# A minibinder at the surface of a bacterial esterase

The starting design is a 66-residue minibinder that lays its third strand along a strand of the target, a bacterial esterase, and rests its first helix against a target helix. All structures and binding effects here are computed, not measured, and may be mistaken.

Target sequence: MFKSAPAFAKFERDLFDDVIPTIEARYSVQADREHRGLAGLSMGGGQSLNFGLTHLDVFAWVGAFSSAPNTLPPAQLVPDPAVAAQKLKLLWLSCGKKDGLIGISQGVHGYLKEKNVPHIWHVDSNAHDTPEWRAALYHFSQRVFR

Starting design: SDEEERERRRRELAEILRRRGFLLAYVTPDGRVVPIPPGEPFPADAFDNEFFYILFPPFKYPDPIR

Predicted starting complex, target first:
Amino acid sequence: MFKSAPAFAKFERDLFDDVIPTIEARYSVQADREHRGLAGLSMGGGQSLNFGLTHLDVFAWVGAFSSAPNTLPPAQLVPDPAVAAQKLKLLWLSCGKKDGLIGISQGVHGYLKEKNVPHIWHVDSNAHDTPEWRAALYHFSQRVFR
Amino acid sequence: SDEEERERRRRELAEILRRRGFLLAYVTPDGRVVPIPPGEPFPADAFDNEFFYILFPPFKYPDPIR
């Protein structure tokens, strides 16, 4: 019950068909994977993992904050750990210690650690709440595109 | 108040994102994708949604026009 196919499909269409083409047509951005980052919180965290880690040809920087049950199983997120380790510039995972959903991010972290995929796993004393998400985005924004 | 504090936090984060020069987009609960170009105000509802994205740094503009 952790698949989110309808939300996942809609998000993919919007991201690849609308957001990226619109931004790259309008703004002076560099249109390559090293200059595209993807991050989100809760269900957006799950979508960032699902879309970001399965499209490393599009994104080199991925952040997931307090990921929700829409997150794919870790082996589907990273089917080839050696390729992920080679392509990722940053993979940020965070969750508050008191967050009831932490097991999802713990599972992803455990798989990445087992498969030797470099990543950051950040746990603090917060919950599934705004203080956690503000802290996560602050930390991610300090590291992304560096 | 909670509402004032939420607004203050939104502005603080938007300022960080602006200083880094990010172009950010997010998805609203109704599925609409909203780009936030550098220098644009951060929408009030951007952190109330469960989705947001950090997509691109902009190029530095070698010639800022005038």
């Amino acid at each position: 019950m952790f698949k989110s196919a309808p939300a996942f499909a809609k998000f993919e269409r919007d991201l690849f068909d609308d957001v990226i083409p619109t931004i790259e047509a309008r703004y002076s951005v560099q249109a390559d994977r090293e200059h595209r980052g993807l991050a989100g919180l809760s269900m957006g965290g799950g979508q960032s993992l699902n879309f970001g880690l399965t499209h490393l040809d599009v994104f080199a920087w991925v952040g997931a904050f307090s990921s929700a049950p829409n997150t794919l199983p870790p082996a589907q997120l990273v089917p080839d750990p050696a390729v992920a380790a080679q392509k990722l510039k940053l993979l940020w995972l965070s969750c508050g210690k008191k967050d009831g959903l932490i097991g999802i991010s713990q599972g992803v972290h455990g798989y990445l650690k087992e498969k030797n995929v470099p990543h950051i796993w950040h746990v603090d004393s917060n919950a599934h709440d705004t203080p956690e998400w503000r802290a996560a985005l602050y930390h991610f924004s300090q590291r992304v595109f560096r | 108040s909670d509402e004032e504090e939420r607004e203050r936090r939104r502005r603080e984060l938007a300022e960080i994102l602006r200083r880094r020069g990010f172009l950010l987009a997010y998805v609203t609960p109704d599925g609409r994708v909203v780009p936030i170009p550098p220098g644009e105000p951060f929408p009030a509802d951007a952190f109330d949604n469960e989705f947001f994205y950090i997509l691109f740094p902009p190029f530095k503009y070698p010639d800022p026009i005038r």

On the binder's third strand, Leu55 makes a backbone hydrogen bond with target Gly37, while Phe56 lies against target Ile23, Glu24 and Val29. The preceding loop meets target residues Leu41 to Gly44. From the binder's first helix, Leu13 and Ile16 reach target Leu137 and Tyr138. Each mutant is compared with the template, the best design so far, beginning with this one.

## The third strand and its neighbours

L23S with F51L is likely a wash. In the template, first-strand Leu23 touches target Ile23 and Tyr27, and loop residue Phe51 touches target Met43. Both mutations reduce nonpolar surface, but the mutant cannot be placed reliably, so contacts do not explain the tie. The template stays.

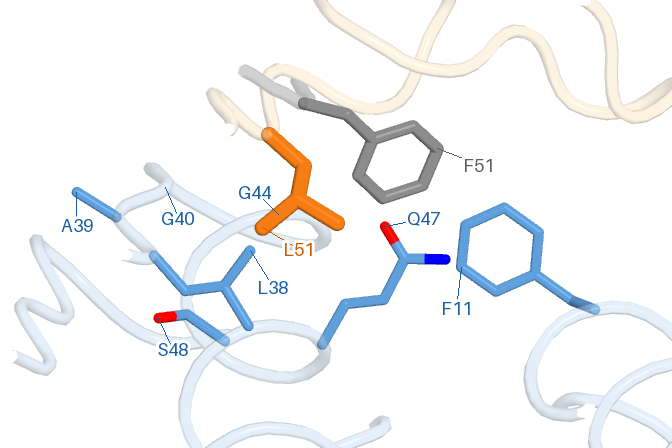
F51L, with the old side chain gray, the new one orange and target residues, including Phe11, Leu38 and Gln47, blue. In every panel, a dashed line is a polar contact in that particular model; the description keeps to bonds found in a majority of the models.

Think of L55Y with P57A, both in the third strand, as a large upgrade to predicted binding. Tyr55 keeps the backbone bond to target Gly37, adds contacts with target Phe140, Val144 and Phe145, and hydrogen-bonds to target Ser141. Ala57 stays against target His35 and Phe145 and gains backbone bonds to Gln30 and His35, plausibly because alanine has the amide hydrogen that proline lacks. Either mutation could drive the gain, and both enter the template.

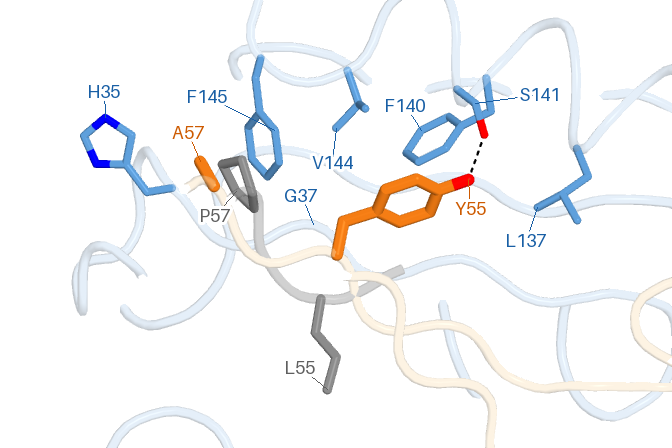
L55Y and P57A with target His35, Gly37, Phe140, Ser141 and Phe145.

Y53F with F56A in the binder is expected to lower affinity for the target. The pose shifts, and strand position 53 trades a backbone bond to target Ala39 and contacts with Leu41 and Leu137 for Leu15 and Leu38. Ala56 meets only target Phe145, whereas Phe56 covers target Ile20, Ile23, Glu24 and Val29. Weaker strand pairing and less burial may both contribute.

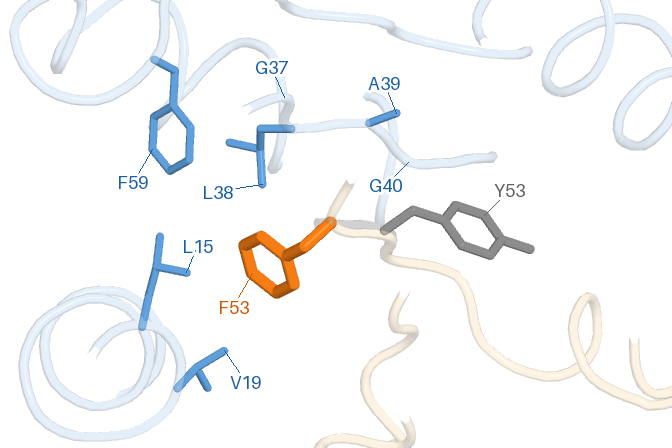
Y53F with target Leu15, Leu38 and Ala39.

With E5T, R9Y and N49Q introduced, predicted affinity holds steady, and none is kept. In the first helix, Thr5 loses a faint contact with target Arg134, while Tyr9 leans on that arginine just as Arg9 does. Loop position 49 only grazes target Leu41 with either amide, so the interface changes little.

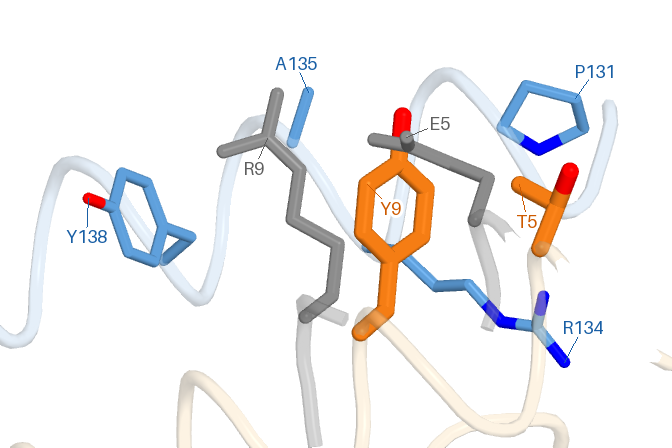
R9Y and E5T with target Pro131, Arg134 and Tyr138.

According to the structural model, combining Y55K, F59L and R66A sharply decreases binding, and no dependable pose emerges. In the template, Phe59 follows the strand and covers target Ser28 to Gln30, while terminal Arg66 hardly reaches the target. Putting a charged lysine where Tyr55 meets target Phe140, Val144 and Phe145 is a plausible cost, though it is not tested alone.

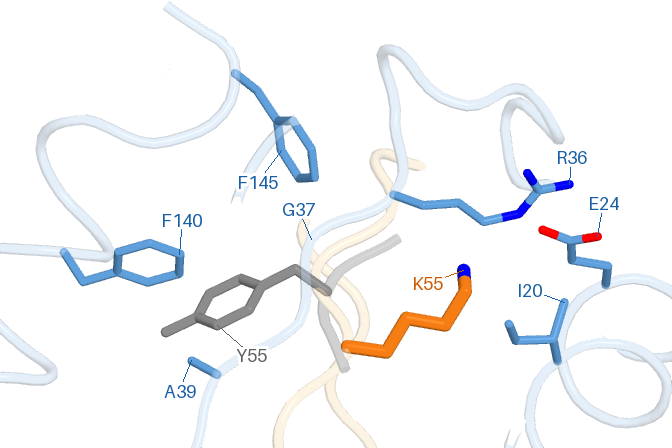
Y55K with target Gly37, Phe140 and Phe145.

Binding is computed for E7A with F56A, and the pair hurts it badly. Helix residue Glu7 has no lasting target contact, so suspicion falls on removing the Phe56 ring from the patch around target Ile20 and Ile23. The mutant's placement is too uncertain to confirm this.

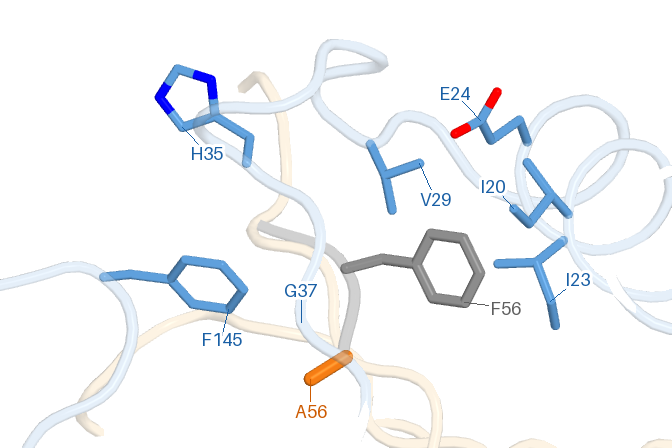
F56A with target Ile20, Ile23, Glu24 and Val29.

F22L with F56A is likely neutral, and the template stays. Loop residue Leu22 keeps target Phe145 but loses Val144. In a shifted pose, Ala56 makes a backbone bond with target Gly37, while binder Ala25 and Val33 reach target Ile23 and binder Leu23 reaches target Val29. Other residues thus seem able to cover for the missing ring in some settings.

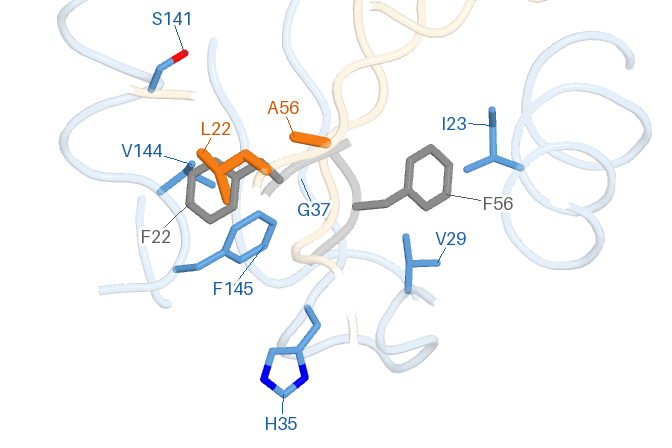
F56A and F22L with target Ile23, Gly37, Val144 and Phe145.

## The loop before the strand and the helix contacts

Think of N49L, E50Y and F51W together as a downgrade to predicted binding. As the pose shifts, Leu49 loses a marginal contact with target Leu41, and Tyr50 only skims target Ser42, to which Glu50 hydrogen-bonds. Trp51 touches target Met43 but lacks the template's backbone bond to Leu41. The bulkier side chains may keep this loop from seating closely.

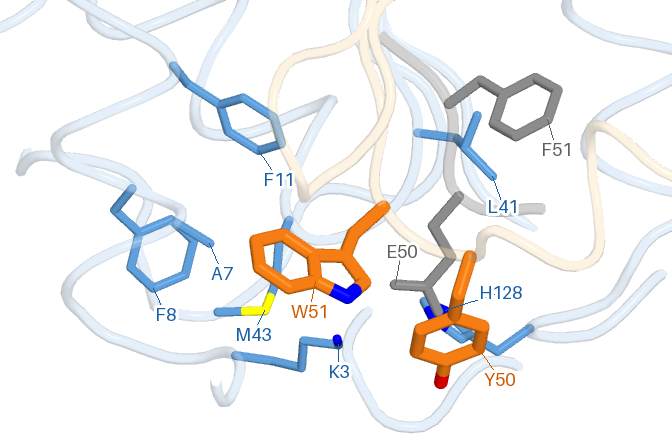
E50Y and F51W with target Phe11, Leu41 and Met43.

F52L with F56A is expected to lower affinity greatly, and the mutant has no trustworthy placement. In the template, Phe52 sits among target Phe11, Leu38, Gly44, Gln47 and Phe51, while Phe56 covers the patch at target Ile23. Shrinking both may remove too much buried surface, but their shares cannot be separated.

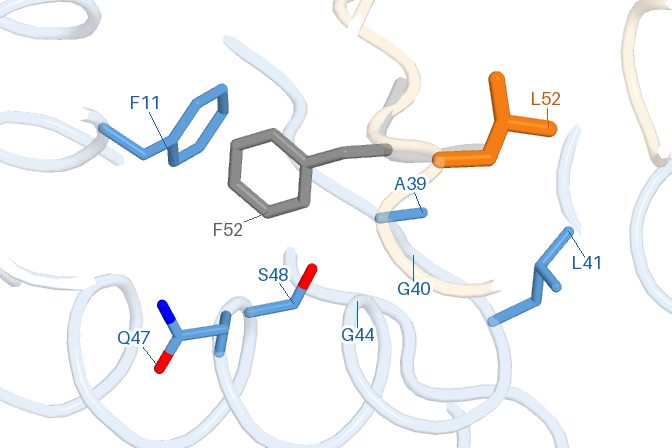
F52L with target Phe11, Gly44 and Gln47.

With R6T, R20K and Y53Q introduced, modelled affinity falls. In the first helix, Thr6 loses contact with the like-charged target Arg134, and Lys20 lacks the arginine's hydrogen bonds to the backbone of target Gln142 and Val144. The pose shifts, and Gln53 leaves target Leu41 and Leu137 for Phe11 and Leu38, bonding to Ala39, Gln47 and Ser48. These polar contacts apparently do not repay the losses.

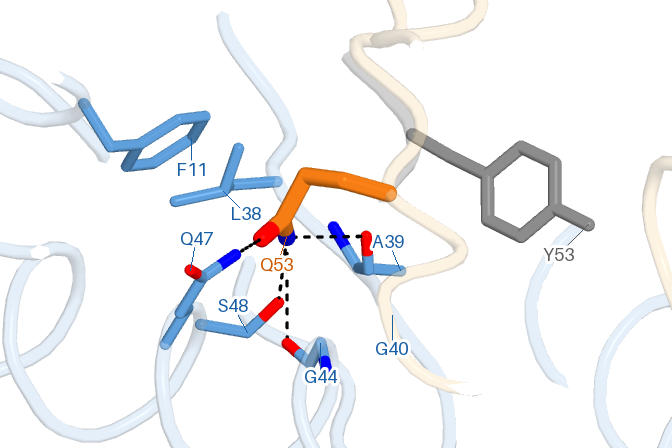
Y53Q with target Phe11, Ala39, Gln47 and Ser48.

According to the model, F22R with A57I decreases binding. Arg22 stays against target Val144 and Phe145 and adds hydrogen bonds to the target backbone. Ile57, however, moves onto target Glu24, Val29 and Gln30 in a shifted pose, without alanine's backbone bonds to Gln30 and His35. That lost pairing may outweigh the additions.

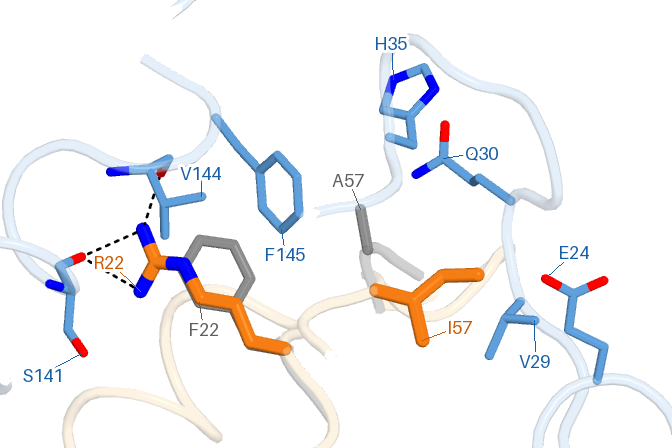
A57I and F22R with target Gln30, His35, Val144 and Phe145.

Binding is computed for E50S with F56D, which together weaken it severely and leave no credible pose. Serine may be too short to reproduce the Glu50 bond to target Ser42. Aspartate replaces the Phe56 ring with a negative charge near target Ile20, Ile23 and the acidic Glu24, probably a poor match.

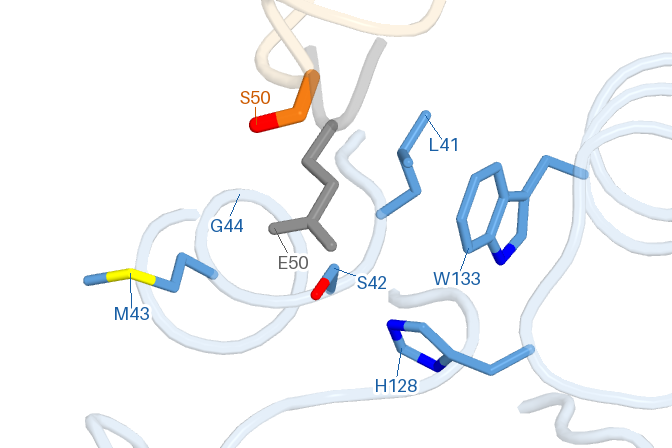
E50S with target Leu41, Ser42 and Trp133.

The combination of L13Y, F52Y and R66K is likely a setback. Helix residue Tyr13 keeps target Leu137 and adds Tyr138, while Lys66 loses only glancing contacts. Tyr52 gives up the pocket around target Phe11 and Leu38 for a backbone bond with Leu41. Its hydroxyl may suit that pocket poorly, although the mutation is not isolated.

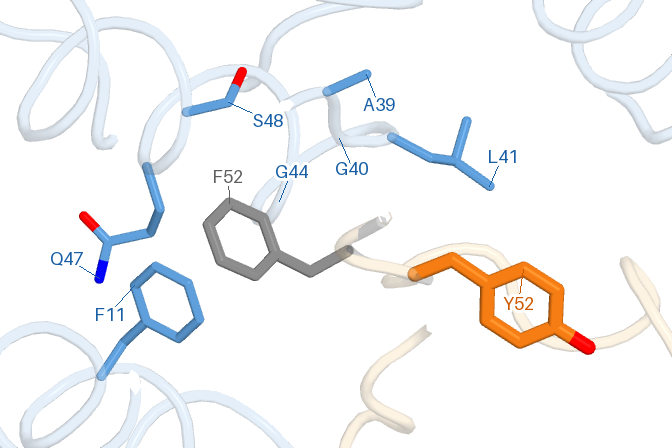
F52Y with target Phe11, Leu41 and Gln47.

Think of D2G, I16M and E50L together as a major upgrade to predicted binding, and all three join the template. Gly2 forfeits a salt bridge to target Arg134, and Met16 keeps isoleucine's contacts with target Tyr138, Ser141 and Gln142. Leu50 loses the hydrogen bond to target Ser42 but lies against Ser42 and Trp133, making backbone bonds with Met43 and Gly44. A nonpolar side chain beside tryptophan plausibly helps, though no single mutation can be credited.

The pose also shifts, and the binder's strand pairing slides by one residue. Target Leu41, Ala39 and Gly37 now pair with binder Phe52, Ile54 and Phe56, in place of Phe51, Tyr53 and Tyr55.

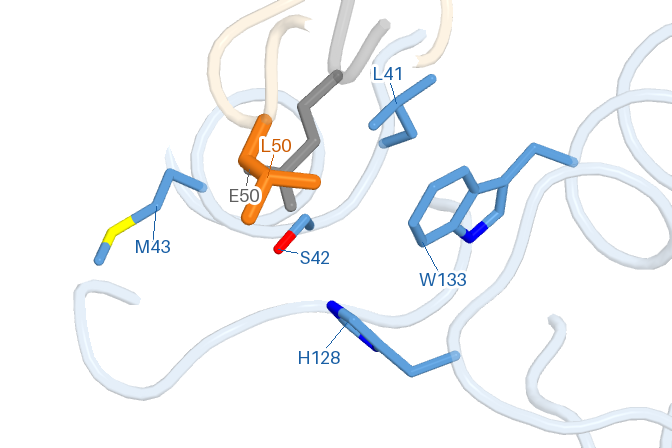
E50L with target Ser42, Met43 and Trp133.

## Along the paired strands

E12L, P35L and I54V together are expected to lower affinity steeply. Helix position 12 remains at the fringe of target Tyr138, and second-strand Leu35 adds target Ile23 to its contact with Tyr27. Val54 keeps the backbone bond to target Ala39 but no longer reaches Leu137. The shorter side chain, or the loss of proline's rigidity, could be responsible.

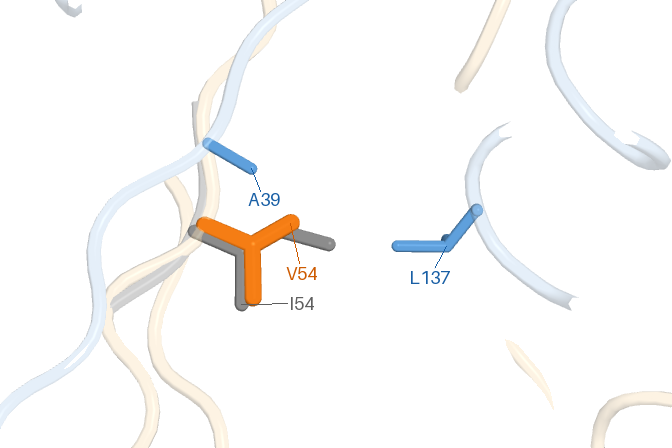
I54V with target Ala39 and Leu137.

With Y53A, F59W and K60F introduced, predicted affinity plunges and the pose becomes uncertain. In the template, Tyr53 covers target Phe11 and Leu38, Phe59 meets target Tyr27 and Val29, and Lys60 runs along target Ser28 to Gln30. Alanine may leave a nonpolar gap, while the two bulkier loop residues may fit poorly.

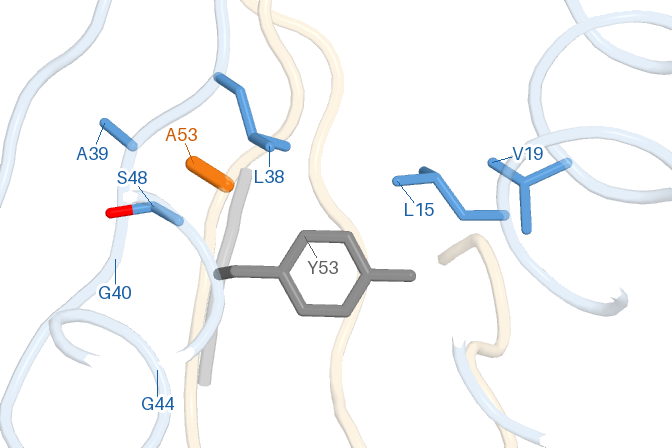
Y53A with target Leu15, Val19 and Leu38.

According to the model, R9K with F52L increases binding, and this mutant becomes the template. Lys9, like arginine, only brushes target Arg134, and Leu52 preserves both the contact and the backbone bond with target Leu41. Elsewhere, binder Phe47 gains target Leu137 and binder Tyr53 gains target Leu15, so the benefit may be indirect. Position 52 already lies outside the pocket at target Phe11, which may be why F52L fares differently here than alongside F56A.

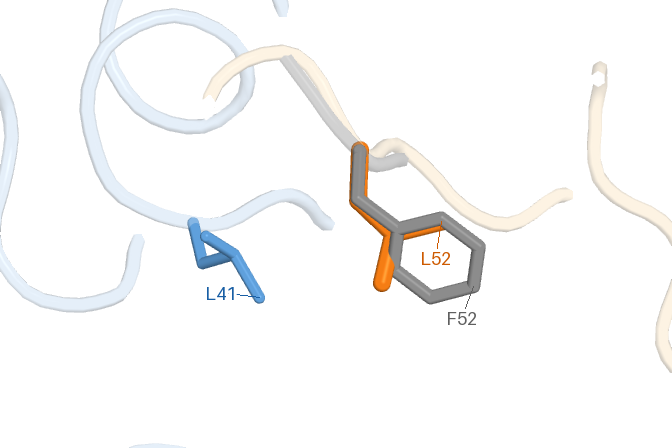
F52L with target Leu41.

Binding is computed for L52I with F59W, and it suffers heavily. Ile52 still bonds to target Leu41, and Trp59 keeps the contacts with target Tyr27, Val29 and Gln30. Binder Leu23, Phe47 and Tyr55 lose target Ile23, Leu137 and Val19 respectively, but other contacts form, and the size of the drop is not well explained.

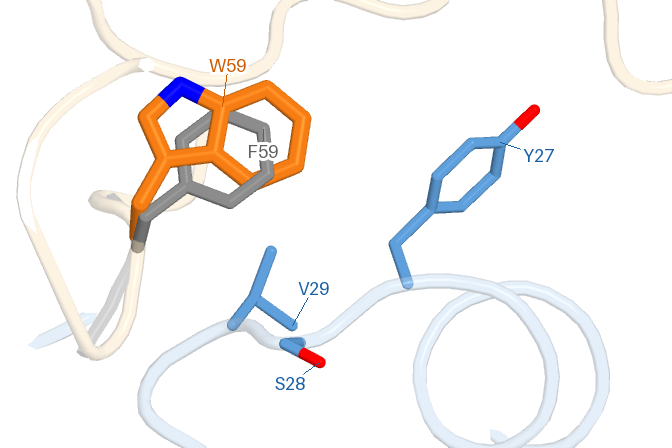
F59W with target Tyr27, Ser28 and Val29.

I54Y with F56Y is likely a severe setback. In the shifted pose, these residues lose their backbone bonds to target Ala39 and Gly37. Tyr54 moves from target Leu137 to the area around Ile23 and Glu24, and Tyr56 leaves the pocket at target Phe140 and Phe145 for a slight touch on Ser28. The added bulk and hydroxyls may not fit beside the paired backbones.

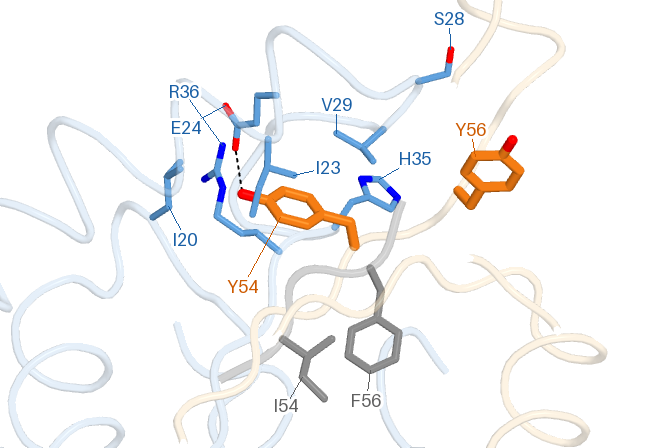
I54Y and F56Y, with the old binder laid onto the new pose, near target Ile23, Glu24, Ser28 and Val29.

## The whole interface

The best design is the template reached with R9K and F52L, which also carries D2G, I16M, E50L, L55Y and P57A. It is predicted to bind far better than the start, and its interface is modelled with confidence.

Final design: SGEEERERKRRELAEMLRRRGFLLAYVTPDGRVVPIPPGEPFPADAFDNLFLYIYFAPFKYPDPIR

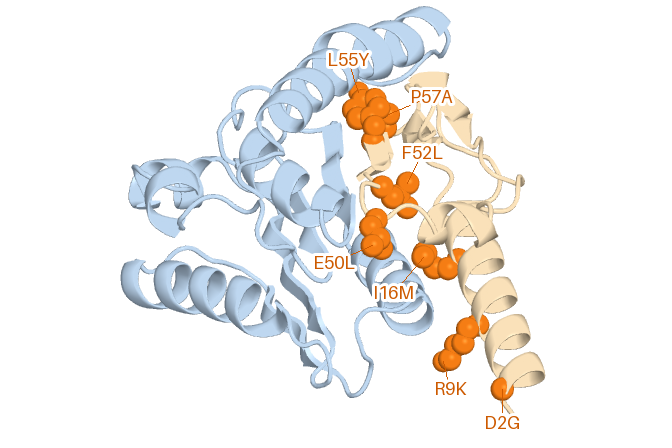
The final complex, with the target pale blue, the binder pale orange and side chains that differ from the start as orange spheres.

The predictions favor a binder whose backbone pairs with target Gly37, Ala39 and Leu41, with further bonds to Met43 and Gly44 at one end and Ser28 and Gln30 at the other. Mostly nonpolar side chains alternate along this strand. On one face, binder Tyr53 covers target Phe11, Leu15 and Leu38, and Tyr55 covers target Val19, Ile20 and Ile23 while bonding to Glu24. On the other, binder Ile54 meets target Leu137, and Phe56 sits against target Phe140 and Phe145.

Around this core, the favored design has leucines at 50 and 52, alanine at 57 and phenylalanine at 59. Its nonpolar Leu13, Met16, Phe22 and Phe47 cover the target from Trp133 to Phe145, and its Arg20 bonds to the backbone at the end of that target helix.

The predictions disfavor mutants with a charge at binder position 55 or 56, a replacement for Tyr53 or Ile54, or tryptophan at 59, and usually those lacking the Phe56 ring. These preferences all come from combined mutations, and they depend on how the strands align, since a slide of one residue gives a side chain different target neighbours.